Engineer: The target is the transcriptional repressor SdpR. The sequence used for it, possibly one domain of the protein, is: MATLTKDYGKYALLMKALGDETRAKIFDMLSEGEKCACNILEEFNITQPTLSYHMKILCESGLVNSRRDGVWTKYSINKESLDTIKIFFDDINMRFGK
The binder is a nanobody, and its starting sequence is: QVQLVESGGGLVQPGGSLRLSCAASGITIDDAFAGWYRQAPGKQRELVARSLFGVITEYADSVKGRFTISRDNDKSTVYLQMNSLKPEDTAVYYCNIEGLDSSSEDVIDSWGQGTQVTVSS

Backbone model:
Amino acid sequence: MATLTKDYGKYALLMKALGDETRAKIFDMLSEGEKCACNILEEFNITQPTLSYHMKILCESGLVNSRRDGVWTKYSINKESLDTIKIFFDDINMRFGK
Amino acid sequence: QVQLVESGGGLVQPGGSLRLSCAASGITIDDAFAGWYRQAPGKQRELVARSLFGVITEYADSVKGRFTISRDNDKSTVYLQMNSLKPEDTAVYYCNIEGLDSSSEDVIDSWGQGTQVTVSS
């Protein structure tokens, strides 16, 4: 595998976005599939504005995709961003034992 | 309690530079949306620059290449470096931070009192 230029800024951004207990739980929840804000709110004791704040961070970081479905906003995991984090850690783990 | 204190405004000639500072307390800025807005007399407040984590940035088209937003998380301070200033940049500049209240973990949207920037010969 050719050594690619690593984008530590992107890694840091993605990790910062997941570096909150609430956002980590939301992200895990989205592994079940696409969800709307109402589905997410059912699982947390937070206000709608606070959820919107967390979702904005997840979306702007690139970890979560949003789409409009009429008046609804639906959220799903961005596979490319998830893979980016996984590959970063996999690469470190592969080299660590050497 | 959340408190935002802006500084660095003033009178400057066209082509000059200013650096605005916004010192924040009672709110964490590490994962906050931080930004600068401006309002000229008789106009609506408009976005100048905004950032998340100090990495994602958004600039108004009229200031791209001239203004730079930055932050120092250790000092809880947000900056706006303004270069090549023009008369149309004359406005009151406001710091805005949207983040979690340190005590309640509820989202809060806090604004500074504003600092005047005047660009004139």
Where do they meet?

Analyst: In the model, the nanobody covers a helical surface of the target that includes L13, K16, Y53, K56, I57 and E60, plus nearby loop residues. Everything here, structures and effects on binding alike, is computed and has not been measured. Residues are numbered straight along each chain. From CDR1, binder D31 forms a salt bridge with target R23, and F33 packs against Y53, K56, I57 and E60. From CDR2, R50 forms a salt bridge with E60, L52 meets I57, and F53 and I56 reach L13. From CDR3, E98 pairs with K56, L100 lies on Y53, and V107 packs against P49, T50 and Y53.

Engineer: Start with D106->E in CDR3. The charge stays and the side chain grows by one carbon. What happens?

Analyst: The D106->E mutant scores above the parent and becomes the new parent. D106 only grazes target T50. In the model, E106 hydrogen-bonds to the side chains of T47 and T50 and to the backbone of T47, and also packs against T47. The extra length probably lets the same acid reach polar partners that the shorter one misses.

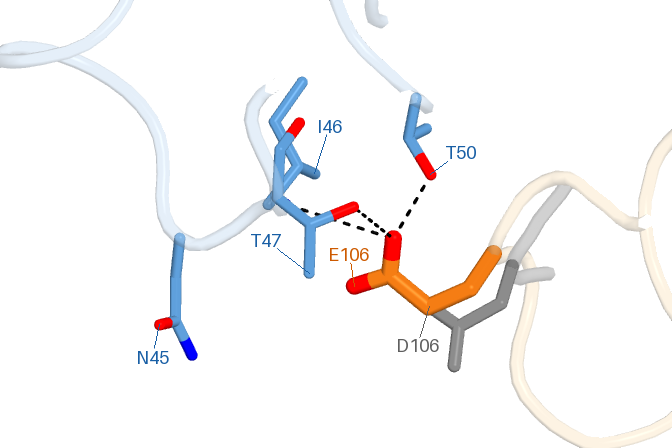
Close-up of D106->E near target N45, I46, T47 and T50, with the old side chain gray, the new one orange and the target blue. Throughout, dashed lines are the polar contacts of just the one model drawn; a bond that most other predictions lack is treated as absent in the text.

Engineer: Next, D31->E + L100->A, one mutation in CDR1 and one in CDR3?

Analyst: This double mutant scores below the parent, which stays in place. E31 keeps the salt bridge with target R23 and the backbone hydrogen bond to Y53, but the side-chain hydrogen bond to Y53 is gone. A100 still touches Y53, though with a smaller side chain. E106 also loses its contacts with T47. A likely reason is weaker contact around Y53 and T47, but the pair doesn't show which mutation matters more.

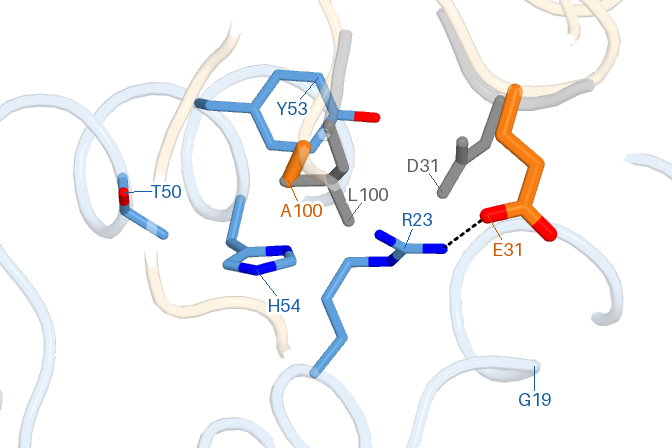
Close-up of D31->E + L100->A with target G19, R23, T50, Y53 and H54.

Engineer: And L100->A + E106->A, which trims two CDR3 side chains?

Analyst: It is expected to reduce affinity, so the parent is unchanged. L100 loses its packing on target Y53, and position 106 loses its hydrogen bonds to T47 and T50. Alanine is small and nonpolar, so it probably can't replace either the greasy contact or the acid's polar ones. The two losses can't be weighed separately.

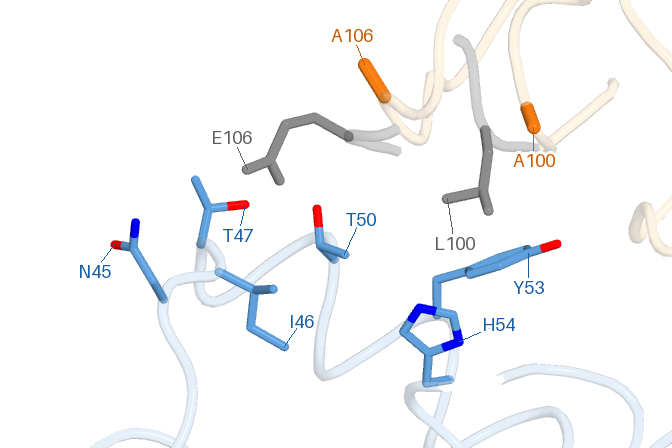
Close-up of L100->A + E106->A with target N45, I46, T47, T50, Y53 and H54.

Engineer: What about G99->P + E106->L?

Analyst: This mutant scores far below the parent, which is kept. The prediction doesn't settle on a trustworthy arrangement, so its contacts can't be compared. In the parent, G99 only brushes target Y53, while E106 bonds to T47 and T50. Leucine can't make those side-chain hydrogen bonds, and proline is much stiffer than glycine. Either change could contribute, and the pair doesn't separate them.

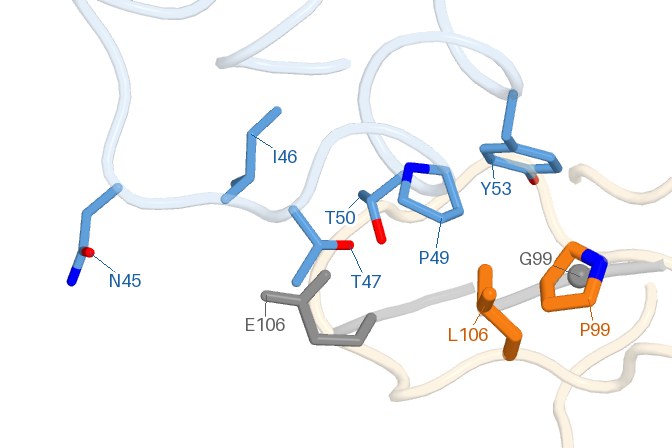
Close-up of G99->P + E106->L, laid onto the earlier design's pose, with target N45, I46, T47, P49, T50 and Y53.

Engineer: Now I108->V, a slightly smaller greasy residue near the end of CDR3?

Analyst: I108->V scores above the parent and replaces it. Neither I108 nor V108 has a steady contact with the target, so the contacts don't explain the gain. An indirect effect within the nanobody is possible, but nothing here shows one.

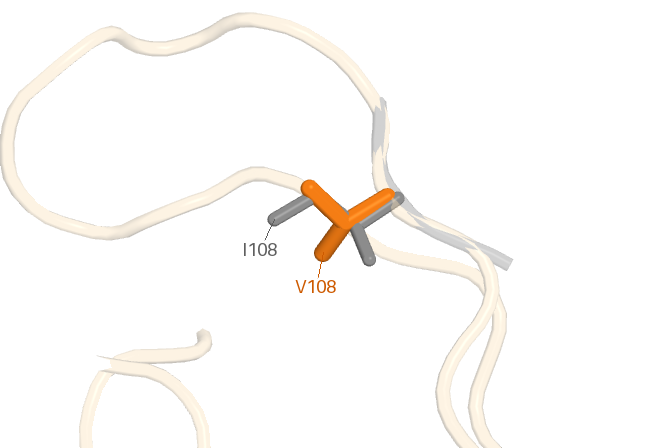
Close-up of I108->V, with no target residue close enough to be drawn.

Engineer: Then F33->D, which puts an acid in CDR1 where there was an aromatic ring?

Analyst: Predicted affinity falls sharply, and the parent stays. F33 packs against target Y53, K56, I57 and E60. D33 gains a salt bridge with K56 but keeps packing contact with K56 alone. One new charge pair probably can't make up for losing a broad aromatic surface.

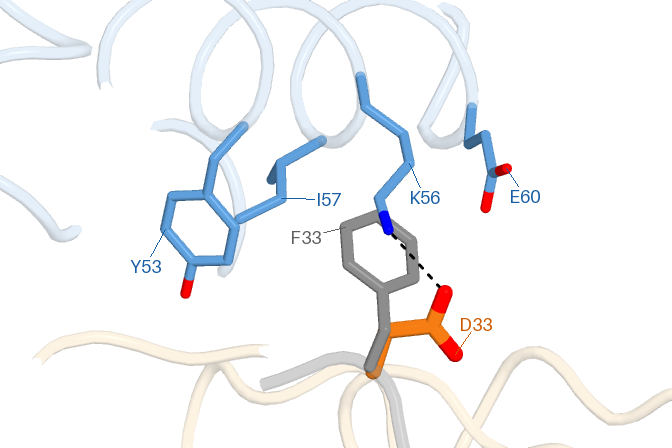
Close-up of F33->D with target Y53, K56, I57 and E60.

Engineer: D31->N removes a charge but hardly alters the size. How does it do?

Analyst: It scores below the parent, so D31 remains. N31 keeps the backbone hydrogen bond to target Y53 but loses the side-chain one, along with the salt bridge to R23. It also relieves the closeness of two acids, D31 and target D20. The loss of the charge pair with R23 seems to outweigh that relief.

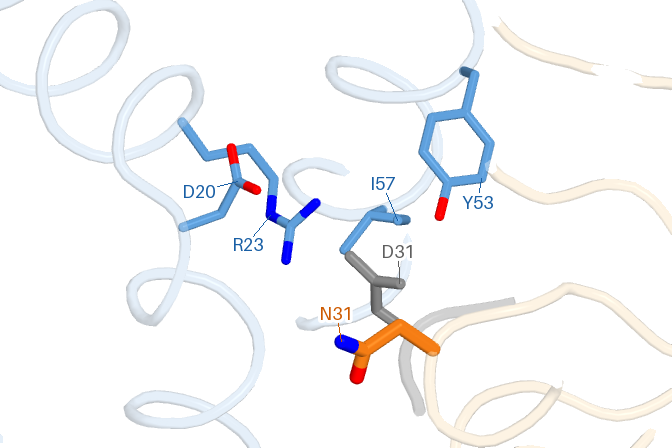
Close-up of D31->N with target D20, R23, Y53 and I57.

Engineer: V107->Y puts a large aromatic residue in CDR3. What does the prediction say?

Analyst: The mutant scores level with the parent, and V107 is retained. Y107 touches the same target residues as V107, namely P49, T50 and Y53, and keeps the backbone hydrogen bond to T50. Meanwhile, binder E98 loses its packing on Y53 and its salt bridge with K56. Any benefit from the larger ring may be offset by that loss.

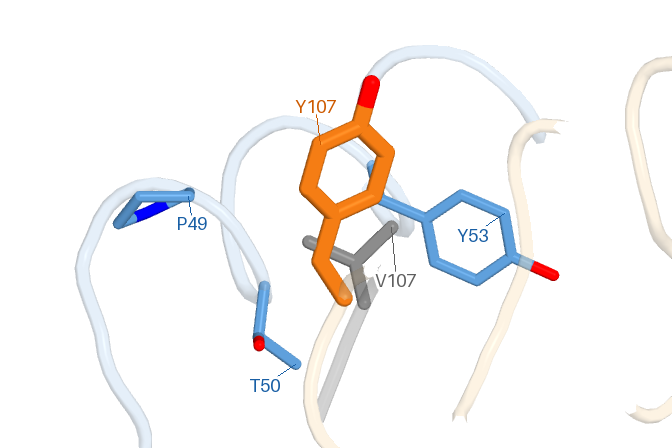
Close-up of V107->Y with target P49, T50 and Y53.

Engineer: Consider L52->R in CDR2, with an acid, target E60, nearby.

Analyst: L52->R is expected to reduce affinity, and the parent holds. L52 packs on target I57, whereas R52 forms a salt bridge with E60. However, binder R50 loses its own salt bridge to E60, and I56 lets go of L13. D31 picks up a contact with I57 and is no longer close to D20. The new arginine appears to replace an existing charge pair rather than add one, at the cost of a greasy contact.

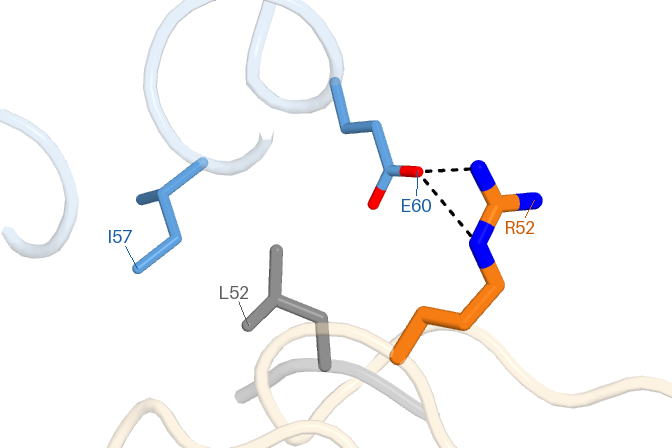
Close-up of L52->R with target I57 and E60.

Engineer: Next is F33->S + E98->R, in CDR1 and CDR3.

Analyst: This one scores far below the parent, which carries on. The model gives no reliable placement for the new side chains. The parent's F33 spans target Y53, K56, I57 and E60, while E98 pairs with K56. Serine offers little surface, and arginine would bring a positive charge towards a lysine, so both are plausible causes that can't be told apart here.

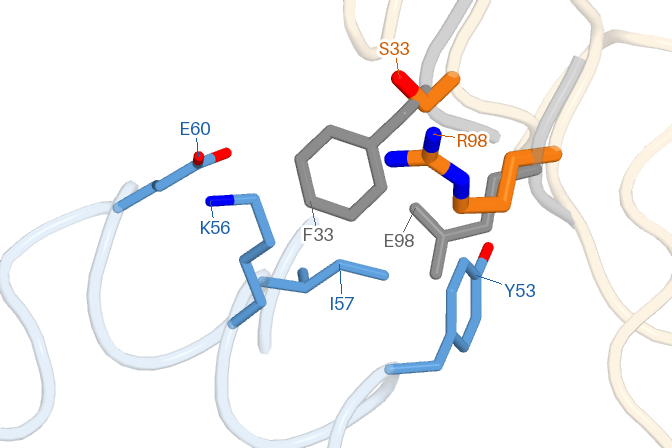
Close-up of F33->S + E98->R with target Y53, K56, I57 and E60.

Engineer: And R50->I + L52->P, both in CDR2?

Analyst: A large drop again, with no change of parent. R50 sits near target K56, a like charge, but forms a salt bridge with E60. I50 has no steady contact, and P52 merely grazes E60 instead of packing on I57. E106 also loses its packing on T47, while D31 gains a contact with I57. The loss of both the charge pair and the greasy contact probably hurts, in shares that remain unknown.

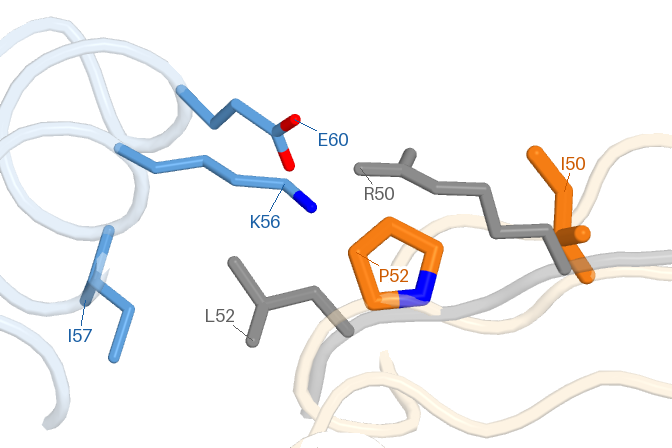
Close-up of R50->I + L52->P with target K56, I57 and E60.

Engineer: L52->S changes only that second position, to a small polar residue?

Analyst: L52->S scores below the parent, so leucine stays. S52 gains a hydrogen bond to target E60 but gives up the packing on I57. Nearby, F53 exchanges a contact with A17 for one with S61, and R50 is no longer close to K56. A single polar bond seems a poor substitute for greasy contact here.

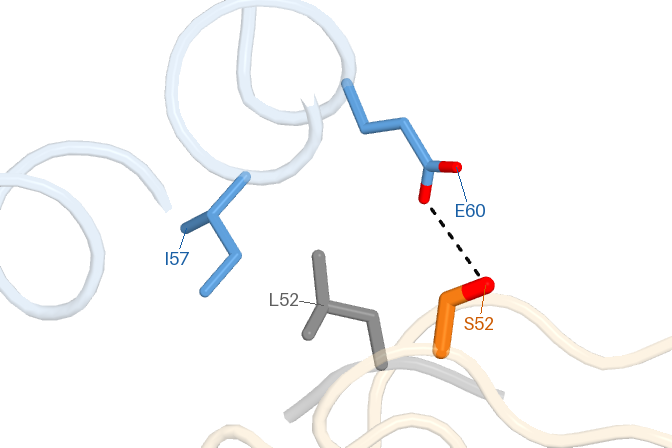
Close-up of L52->S with target I57 and E60.

Engineer: L100->V shortens a greasy CDR3 side chain on its own. What is the result?

Analyst: Predicted affinity goes down, and L100 is kept. V100 still packs on target Y53, so the list of contacts is the same. The smaller side chain may simply cover less of the tyrosine.

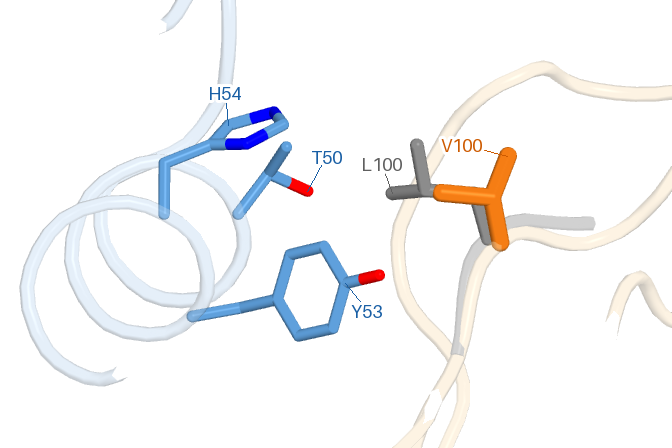
Close-up of L100->V with target T50, Y53 and H54.

Engineer: Now a CDR2 pair, V55->I + E58->N.

Analyst: The pair is expected to enhance affinity and becomes the new parent. V55 only grazes target L13, whereas I55 packs against A12, L13 and K16. Position 58 has no steady target contact before or after. The larger greasy side chain at 55 is the visible gain, but the two mutations were never tested apart, so E58->N may also contribute.

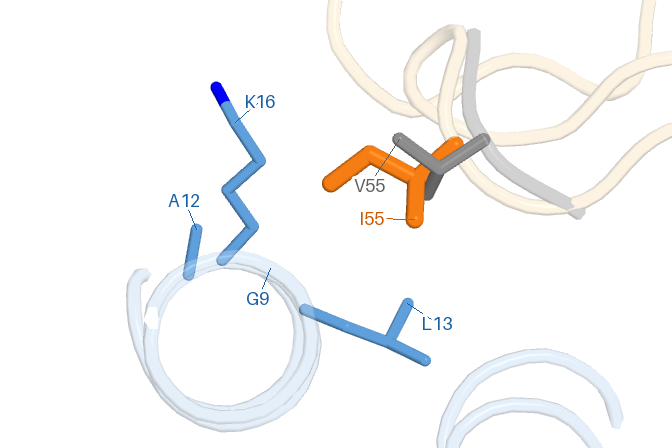
Close-up of V55->I with target G9, A12, L13 and K16.

Engineer: How does F33->N + R50->L fare?

Analyst: It scores far below the parent, which remains. The predicted arrangement is too uncertain to read new contacts. What is at stake is F33's packing on target Y53, K56, I57 and E60, and R50's salt bridge with E60. Asparagine lacks the ring and leucine lacks the charge, so either could be to blame.

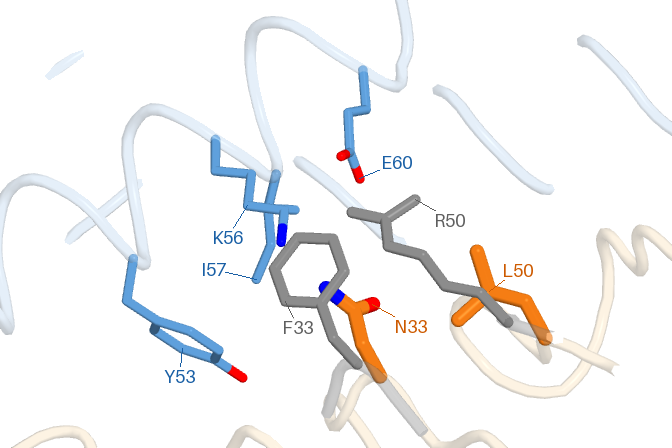
Close-up of F33->N + R50->L with target Y53, K56, I57 and E60.

Engineer: E105->G strips away a charged side chain in CDR3. Does it matter?

Analyst: Hardly: the mutant scores about the same, and the parent is not replaced. Both E105 and G105 make only marginal contact with target T50, so the side chain probably contributes little.

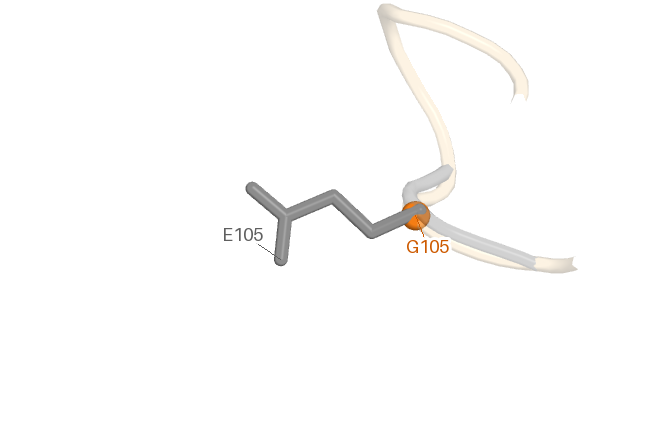
Close-up of E105->G, with no target residue close enough to be drawn.

Engineer: F33->L + E106->Q keeps one residue greasy and the other polar. What then?

Analyst: The score falls far below the parent, which is kept. L33 still packs on target K56 and E60 but loses Y53 and I57. Q106 has no steady contact, so the bonds to T47 and T50 vanish. D31 also loses its salt bridge with R23, and new contacts from L52 and T57 to L13 don't compensate. Leucine lacks the aromatic ring and glutamine the charge, but their effects can't be separated.

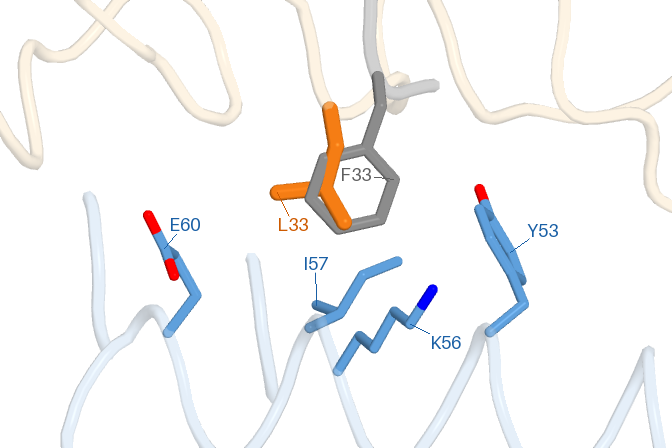
Close-up of F33->L with target Y53, K56, I57 and E60.

Engineer: And S104->T, a small polar swap in CDR3?

Analyst: S104->T matches the parent, so serine stays. Neither residue has a steady contact with the target, which fits the lack of effect.

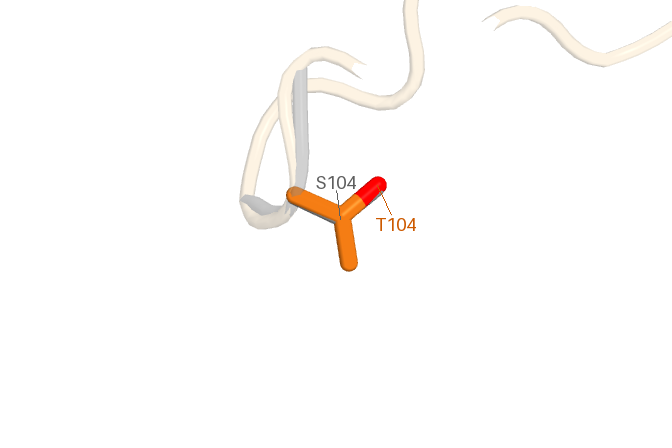
Close-up of S104->T, with no target residue close enough to be drawn.

Engineer: Which design stands at the end?

Analyst: The best is the parent carrying D106->E, I108->V and V55->I + E58->N. It scores far above the starting design, with a confidently predicted interface. Its sequence is: QVQLVESGGGLVQPGGSLRLSCAASGITIDDAFAGWYRQAPGKQRELVARSLFGIITNYADSVKGRFTISRDNDKSTVYLQMNSLKPEDTAVYYCNIEGLDSSSEEVVDSWGQGTQVTVSS

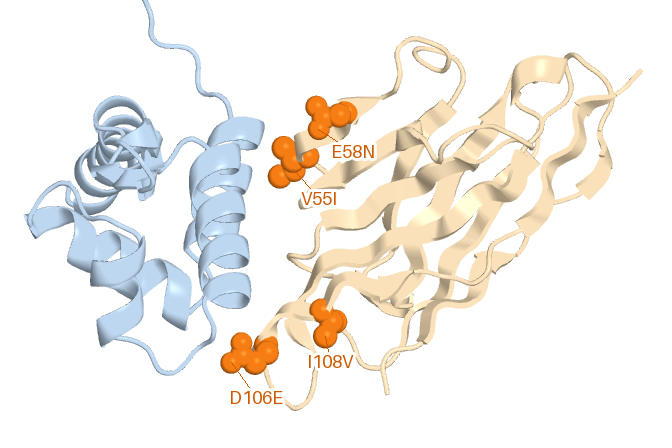
The whole final complex, target pale blue and binder pale orange, with the side chains that differ from the start as orange spheres.

Engineer: So what does this target want from a binder?

Analyst: The predictions favor a large aromatic residue at 33, over target Y53, K56, I57 and E60. Aspartate alone does badly there, and serine, asparagine and leucine do badly in pairs. They favor leucine at 52, against I57, over arginine or serine, and leucine at 100, on Y53, over valine.

Charge matters at the edges. An acid at 31 suits target R23, and asparagine is predicted to be weaker. Glutamate at 106 reaches T47 and T50 better than aspartate; alanine, leucine and glutamine all score lower there, but only in pairs. Keeping R50 opposite E60 and E98 opposite K56 looks sensible, though neither was tested alone.

Isoleucine at 55 appears to use the greasy patch around A12 and L13, with credit shared with E58->N. Position 107 accepts valine or tyrosine, and 104 and 105 tolerate the changes tried. The gain from I108->V remains unexplained. Above all, avoid trading greasy contact at 33 or 52 for a lone polar or charged bond.